# Substitutions in a nanobody against a DUF1326 protein

The target was a DUF1326 domain-containing protein from Hyphomicrobiales.

Target sequence: MCGGAMAHDATPAAATPQGWTYPFSCCSGYDCREVPDDWIVEGRDGYRVVISDELIPMSDTRIKQSPDGRFHWCSVAGANDGKTICLFAPPRGM

Starting nanobody: EVQLVESGGGLVQAGGSLRLFCAASGFTFDSHPMAWLRQAPGKRREWVAYIPREGGSLYADSVRDRFTISRDNAKNTVSLQMNSLKPEDTAIYFCAALIRKRLSFDLDDDEFDHWGQGTQVTVSS

Folding the sequences together gives this model.
């Protein structure tokens, strides 16, 4: 369940500084933010979100390609200990 | 010249504790993530604990709840508190840094840029 309900795209603060907006399926600005690049670590089994200690398997549909090359993380209620709703990651395999 | 110097290893009985230290120099320590890796005889080097510049820490499943990584940015040190040690924790332990900027980084492929000579930890049963 999204912490930001259906108001996500209607708020100016929901848009990223790079000029794109989070999809409705990712719950937008109340739940989503850009995170430091060392908060998201890739491993053999998928991405690990350091602050929440959550493993997101590489095949998980919550993983999205980041449109701006930065990591963005959407978590339940926007909480650092919330479960992942979406993870926007730069292209893998560099 | 980047240098990482590990210390604090030794021989300890199963169930015991050790605290490893890593002194870092030659780079802007507080701007980079750090880690501890280990290499047991006949095995490849594997990550054990990871600490970003700020905001949490990550542990391999085999050491979760027993090991604690911490950093002191004022002293340019990283440490690893190892509790409830088991014989399978026997390894050379390496402090490692990721200094190169990357869009993504893979812990399991050992993509750290620098590490030290290591410190031996031996846990007797």
């Amino acid at each position: 369940m999204c912490g930001g309900a259906m108001a996500h795209d209607a708020t100016p603060a929901a848009a990223t500084p790079q000029g794109w907006t989070y999809p409705f399926s990712c719950c937008s600005g109340y739940d989503c933010r850009e995170v430091p690049d060392d908060w998201i670590v890739e491993g053999r089994d998928g991405y690990r979100v350091v602050i929440s200690d959550e493993l997101i398997p590489m095949s998980d549909t919550r993983i999205k390609q980041s449109p701006d090359g930065r990591f963005h993380w959407c978590s339940v209620a926007g909480a650092n200990d919330g479960k992942t709703i979406c993870l926007f990651a730069p292209p893998r395999g560099m | 010249e980047v240098q990482l110097v590990e210390s604090g290893g030794g021989l300890v009985q199963a169930g015991g504790s050790l605290r490893l230290f890593c002194a870092a120099s030659g780079f802007t320590f507080d701007s980079h993530p750090m880690a501890w890796l280990r290499q047991a005889p006949g095995k490849r080097r594997e990550w054990v604990a990871y600490i970003p510049r700020e905001g949490g820490s990550l542990y391999a499943d085999s050491v979760r709840d027993r090991f604690t990584i911490s950093r002191d940015n004022a002293k340019n040190t990283v440490s690893l508190q190892m509790n409830s040690l088991k014989p399978e924790d026997t390894a050379i332990y390496f402090c490692a840094a990721l200094i190169r900027k990357r869009l993504s980084f893979d812990l399991d492929d050992d993509e750290f840029d620098h590490w030290g000579q290591g410190t031996q930890v031996t846990v007797s049963s």

The site on the target ran from the acidic pair D37 and D38, through a strand carrying V41 and E42, to R44, with V50, I51 and P90 offering nonpolar surface. The binder's CDR2 loop lay against the acidic pair and target V50, while CDR3 paired with the strand.

All structures and effects on binding came from computational prediction, with nothing measured. Each variant was built on the working design, the best so far, and compared with it. Substitutions always refer to the binder.

## G56P

G56P in CDR2 was predicted to disfavor binding. Glycine had only grazed target V50 and I51, and the variant could not be placed reliably. Proline may have restricted the loop unhelpfully in this background.

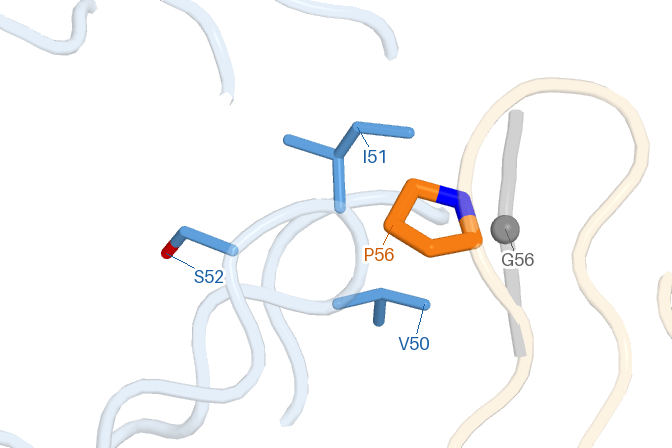
G56P overlaid on the earlier pose near target V50 and I51, with the old residue gray, the new one orange and the target's residues blue. Throughout, dashed lines are the polar contacts of just the one model drawn; the text counts only contacts that most of the models share.

## E54L

In predicted binding, E54L was a step backward. The backbone of this CDR2 glutamate had hydrogen-bonded to target W39. Leucine could in principle do the same, so that contact did not explain why the pose became uncertain.

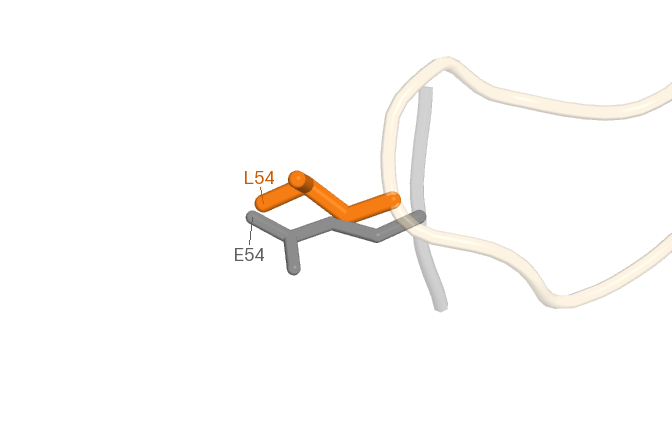
E54L overlaid on the earlier pose, with no target residue close enough to draw.

## Y50L

Y50L against the working design: the predicted advantage went to the working design. Tyrosine had hydrogen-bonded to the target's D38 backbone and rested on V41 and V50. Leucine gave no dependable pose, perhaps for want of the ring's reach and hydroxyl.

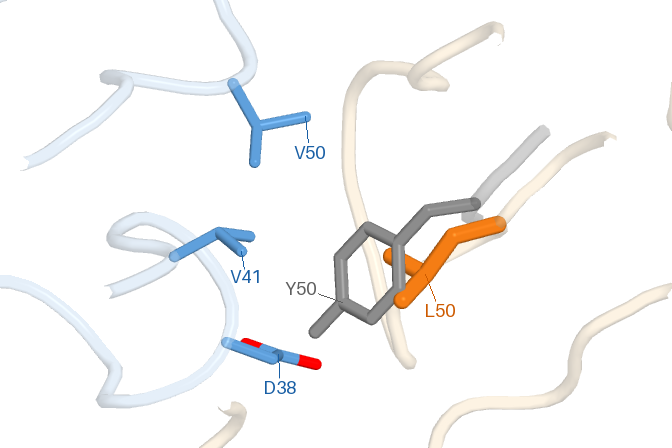
Y50L beside target D38, V41 and V50.

## E54V

For E54V, the computed verdict was unfavorable. Like leucine, valine left the pose unresolved, suggesting that a nonpolar side chain suited this spot near target W39 poorly.

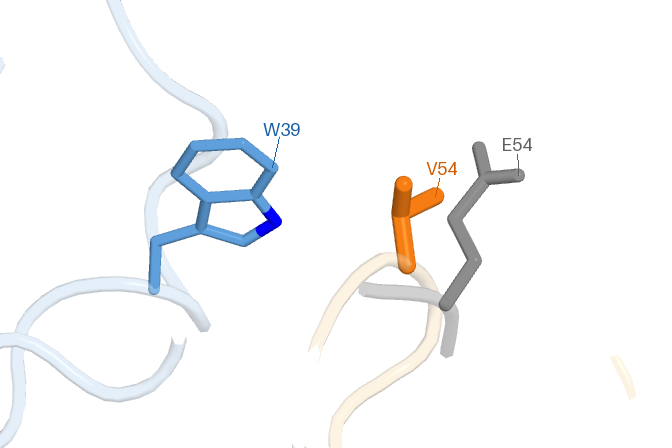
E54V overlaid on the earlier pose near target W39.

## G55A, F105Y and L107F

With G55A, F105Y and L107F, recognition was expected to deteriorate. In CDR3, F105 and L107 had both leaned on target V41 and made backbone hydrogen bonds with target E42, while G55 in CDR2 only skimmed the surface. No clear pose emerged, and no single substitution could be blamed. The starting nanobody remained the working design.

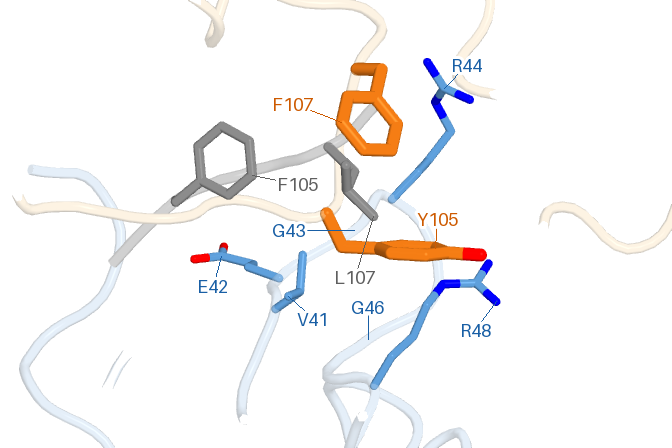
F105Y and L107F overlaid on the earlier pose along target V41 to R44.

## F105Y and E111G

With F105Y and E111G, modelled binding rose, and both were carried forward. Y105 kept the backbone bond to target E42 but moved from target V41 to D37 and D38, polar neighbours that may suit its hydroxyl. Binder S104 gained a hydrogen bond to target E42 and contact with target F71. Position 111 made no stable contact before or after, though it could have contributed indirectly.

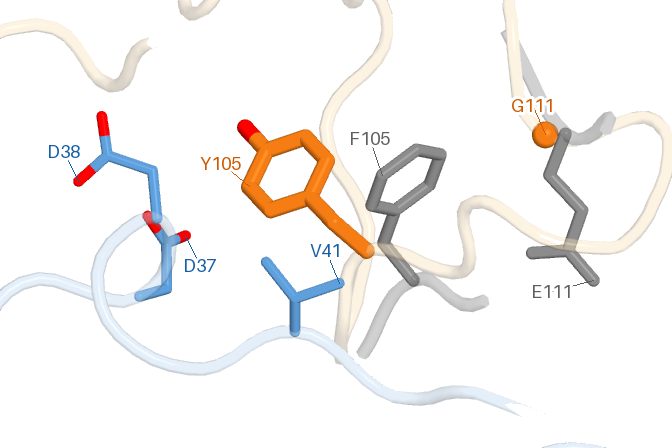
F105Y and E111G with target D37, D38 and V41.

## S104T

S104T in CDR3 was predicted to favor binding and was kept. Threonine preserved serine's hydrogen bond to target E42 and contact with target F71, while binder L58 lost a contact with target V41. The extra methyl may have filled space or steadied the loop.

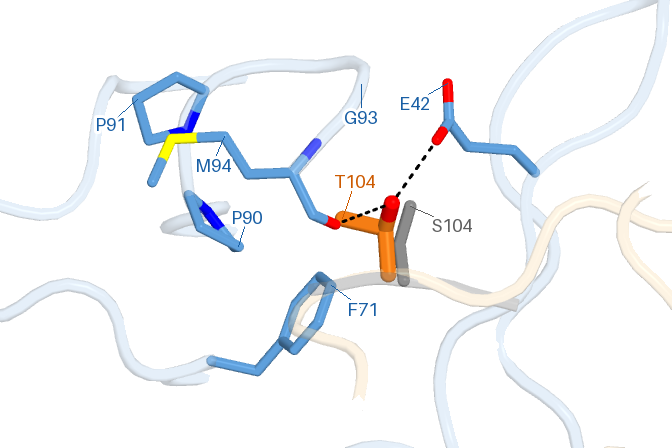
S104T among target E42, F71, P90 and M94.

## D30S

In predicted binding, D30S was neither a clear gain nor a loss, and it was not kept. Neither residue at this CDR1 position touched the target consistently.

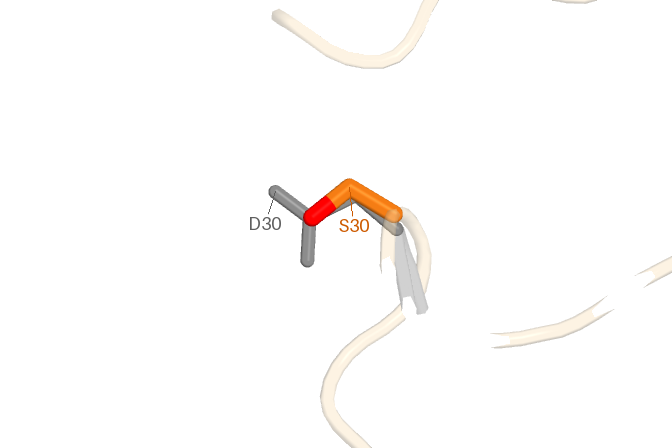
D30S, with no target residue close enough to draw.

## D108K

D108K against the working design: a large predicted advantage to the working design. This CDR3 aspartate had lain against target G43 and R44, hydrogen-bonding to the arginine's backbone. Lysine gave no reliable pose, plausibly because it brought two positive charges together.

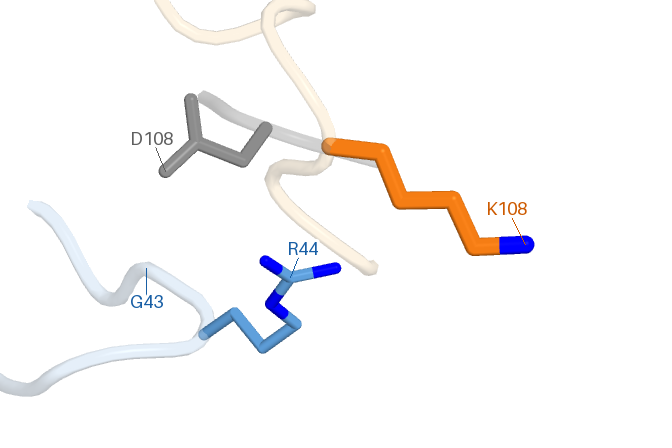
D108K beside target G43 and R44.

## D106S

For D106S, the computed verdict was favorable, and it joined the working design. Aspartate in CDR3 had pressed its negative charge against target E42. Neutral serine hardly touched that glutamate, so relief from repulsion probably outweighed the lost packing.

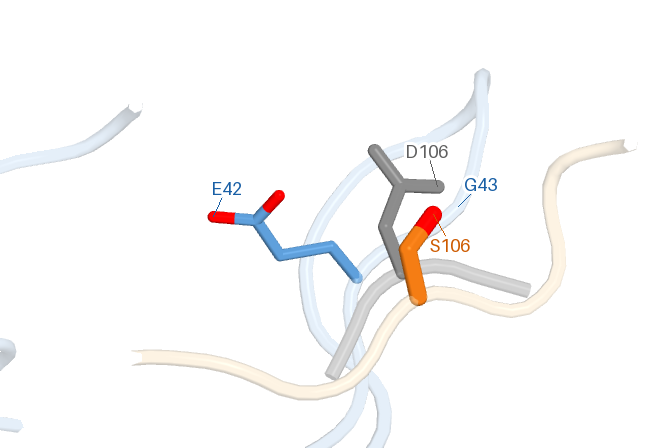
D106S beside target E42 and G43.

## L107R

With L107R, recognition was expected to deteriorate sharply. Leucine had covered target V41 while its backbone paired with target E42. The pose became uncertain, probably because a long, charged side chain was a poor partner for valine.

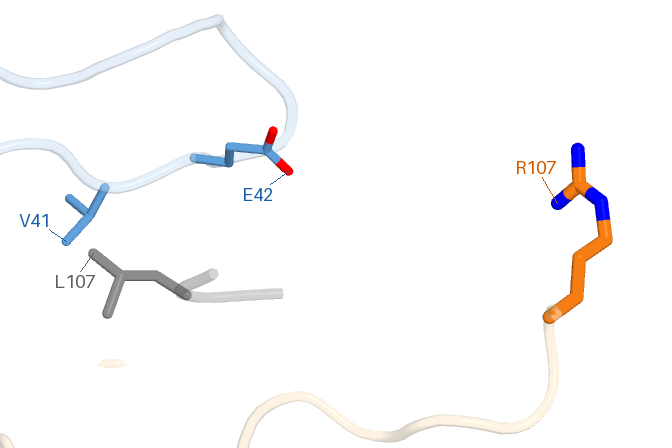
L107R overlaid on the earlier pose near target V41 and E42.

## L98I and I99T

With L98I and I99T, modelled binding dropped steeply. Neither CDR3 position held a steady target contact before or after, yet the pose shifted. Framework R64 lost its salt bridge to target D53, and binder L103 left target P90. One or both original residues may have supported the loop's shape.

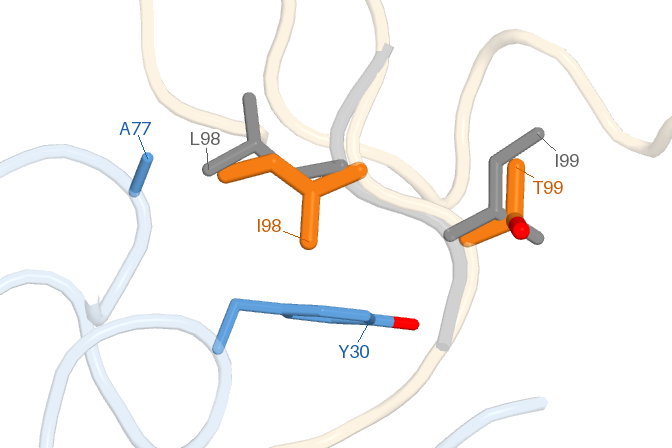
L98I and I99T with target Y30 and A77, the old binder overlaid on the new pose.

## Y105H

Y105H in CDR3 was predicted to disfavor binding strongly. Tyrosine had rested on target D37 and D38 while bonding to the target's E42 backbone. Histidine gave no settled pose, and its smaller ring may have been unable to fill the same space.

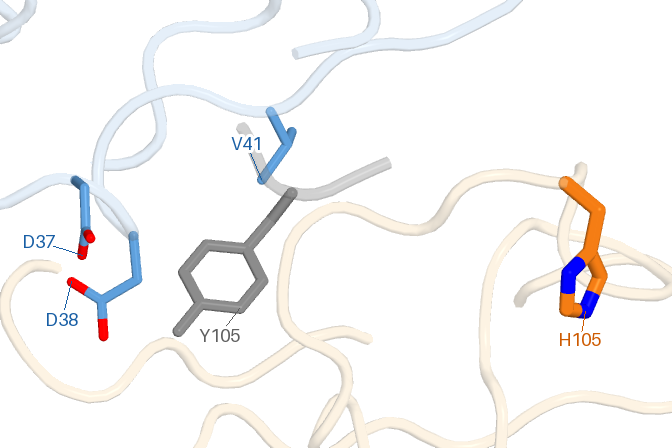
Y105H overlaid on the earlier pose near target D37, D38 and V41.

## E54G and L103I

In predicted binding, E54G with L103I was a long step backward. E54 had bonded to target W39, and L103 had nestled against target P90, P91 and M94. A looser CDR2 or altered branching in CDR3 could have been responsible, but the variant could not be placed with confidence.

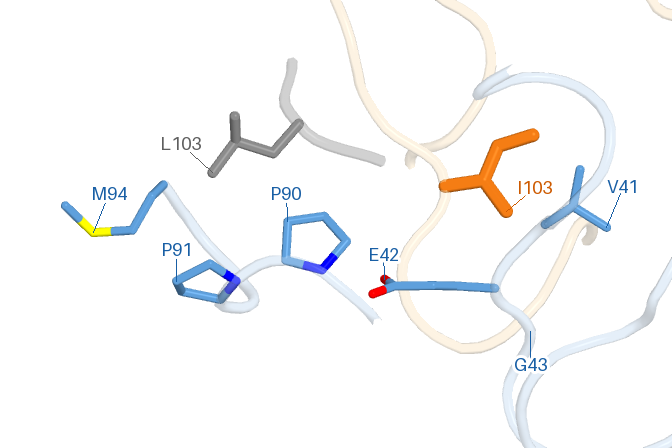
L103I overlaid on the earlier pose near target P90, P91 and M94.

## G55A, G56P and L103I

G55A, G56P and L103I against the working design: the working design held a wide predicted advantage. A55 settled onto target W39 and P56 onto target I51, but binder E54 lost its bond to W39. I103 kept target P90 while losing P91 and M94. Isoleucine's shape was again a suspect, though never tested alone.

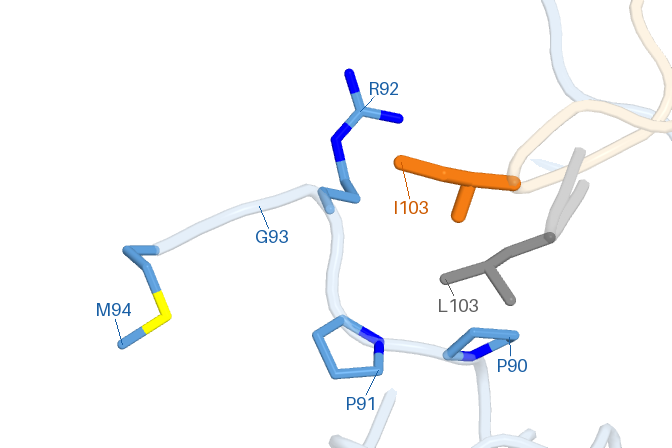
L103I beside the target loop from P90 to M94.

## Y50P and L58Y

For Y50P with L58Y, the computed verdict was strongly unfavorable, with no trustworthy pose. Proline removed the ring that had covered target V41 and V50. Tyrosine may also have crowded the space that L58 occupied against target R48, V50 and D53.

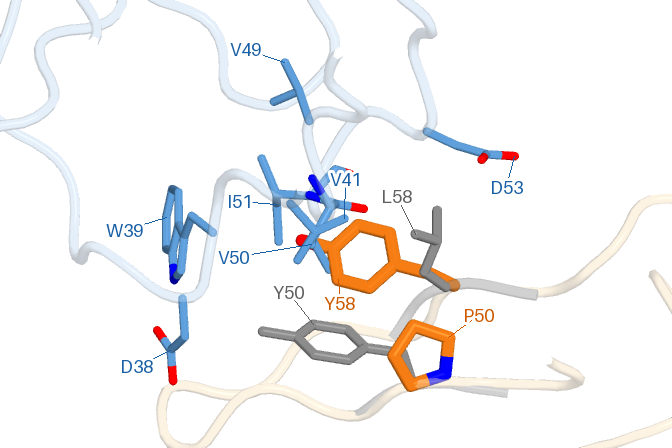
Y50P and L58Y overlaid on the earlier pose near target D38, V41, V50 and D53.

## P52T, G56P and D108I

With P52T, G56P and D108I, recognition was expected to improve, and all were adopted. T52 retained contact with target D38 and V50, P56 met target I51, and binder R53 added packing against target D38. I108 lay against target G43 and R44 without aspartate's hydrogen bond, and the bond from binder E54 to target W39 also disappeared.

Better packing may have repaid those losses. Since G56P alone had been a setback, its effect either depended on its surroundings or was outweighed here.

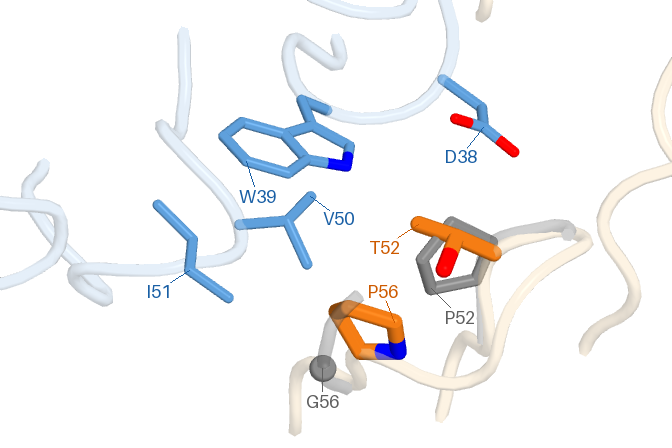
P52T and G56P with target D38, W39, V50 and I51.

## T52Y, R53Y and L107H

With T52Y, R53Y and L107H, modelled binding fell heavily and the pose became unreliable. Tyrosine could not replace the salt bridges from R53 to target D37 and D38. Added bulk at position 52 and a polar ring facing target V41 may also have hurt.

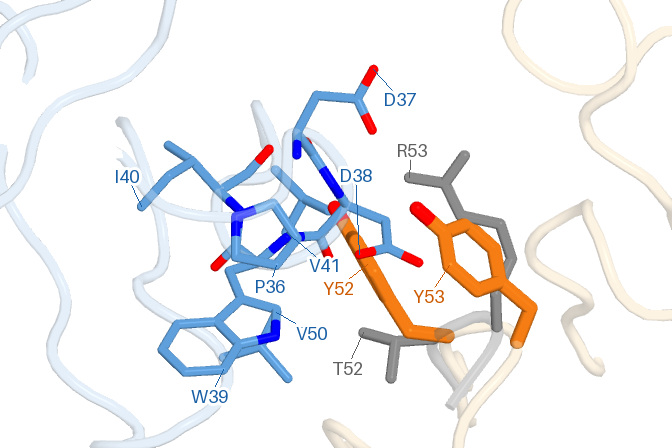
T52Y and R53Y overlaid on the earlier pose near target D37, D38 and V50.

## The final design

The best design carried P52T, G56P, S104T, F105Y, D106S, D108I and E111G. It was predicted to bind far better than the starting nanobody, with a confidently modelled interface.

Final sequence: EVQLVESGGGLVQAGGSLRLFCAASGFTFDSHPMAWLRQAPGKRREWVAYITREGPSLYADSVRDRFTISRDNAKNTVSLQMNSLKPEDTAIYFCAALIRKRLTYSLIDDGFDHWGQGTQVTVSS

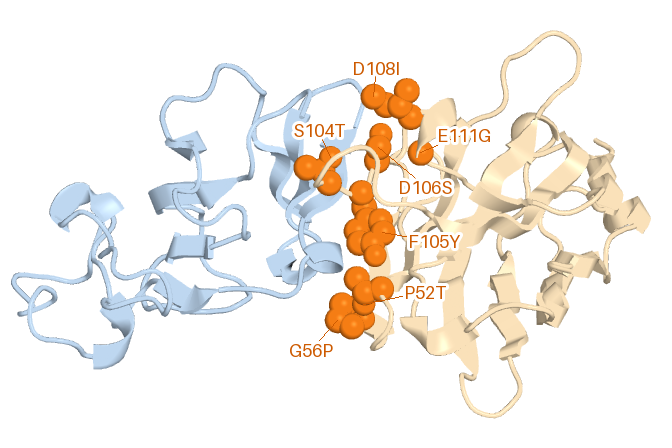
The final complex, with the target pale blue, the binder pale orange and the changed side chains as orange spheres.

## What this target wanted

In CDR2, the predictions favored designs with arginine at 53 facing target D37 and D38, tyrosine at 50 over target V41 and V50, and modestly sized residues at 52 and 58. In CDR3, they favored backbone pairing with target E42 through tyrosine at 105 and leucine at 107, alongside threonine at 104 and a small neutral residue at 106. Leucine at 103 met target P90, and binder R64 and R100 formed salt bridges with target D53 and D37, respectively.

The predictions argued against like charges beside target E42 or R44, arginine at binder position 107, smaller replacements for either tyrosine, and leucine or valine at 54. They also counselled care at 98 and 99, where a joint change was costly despite no steady contact with the target.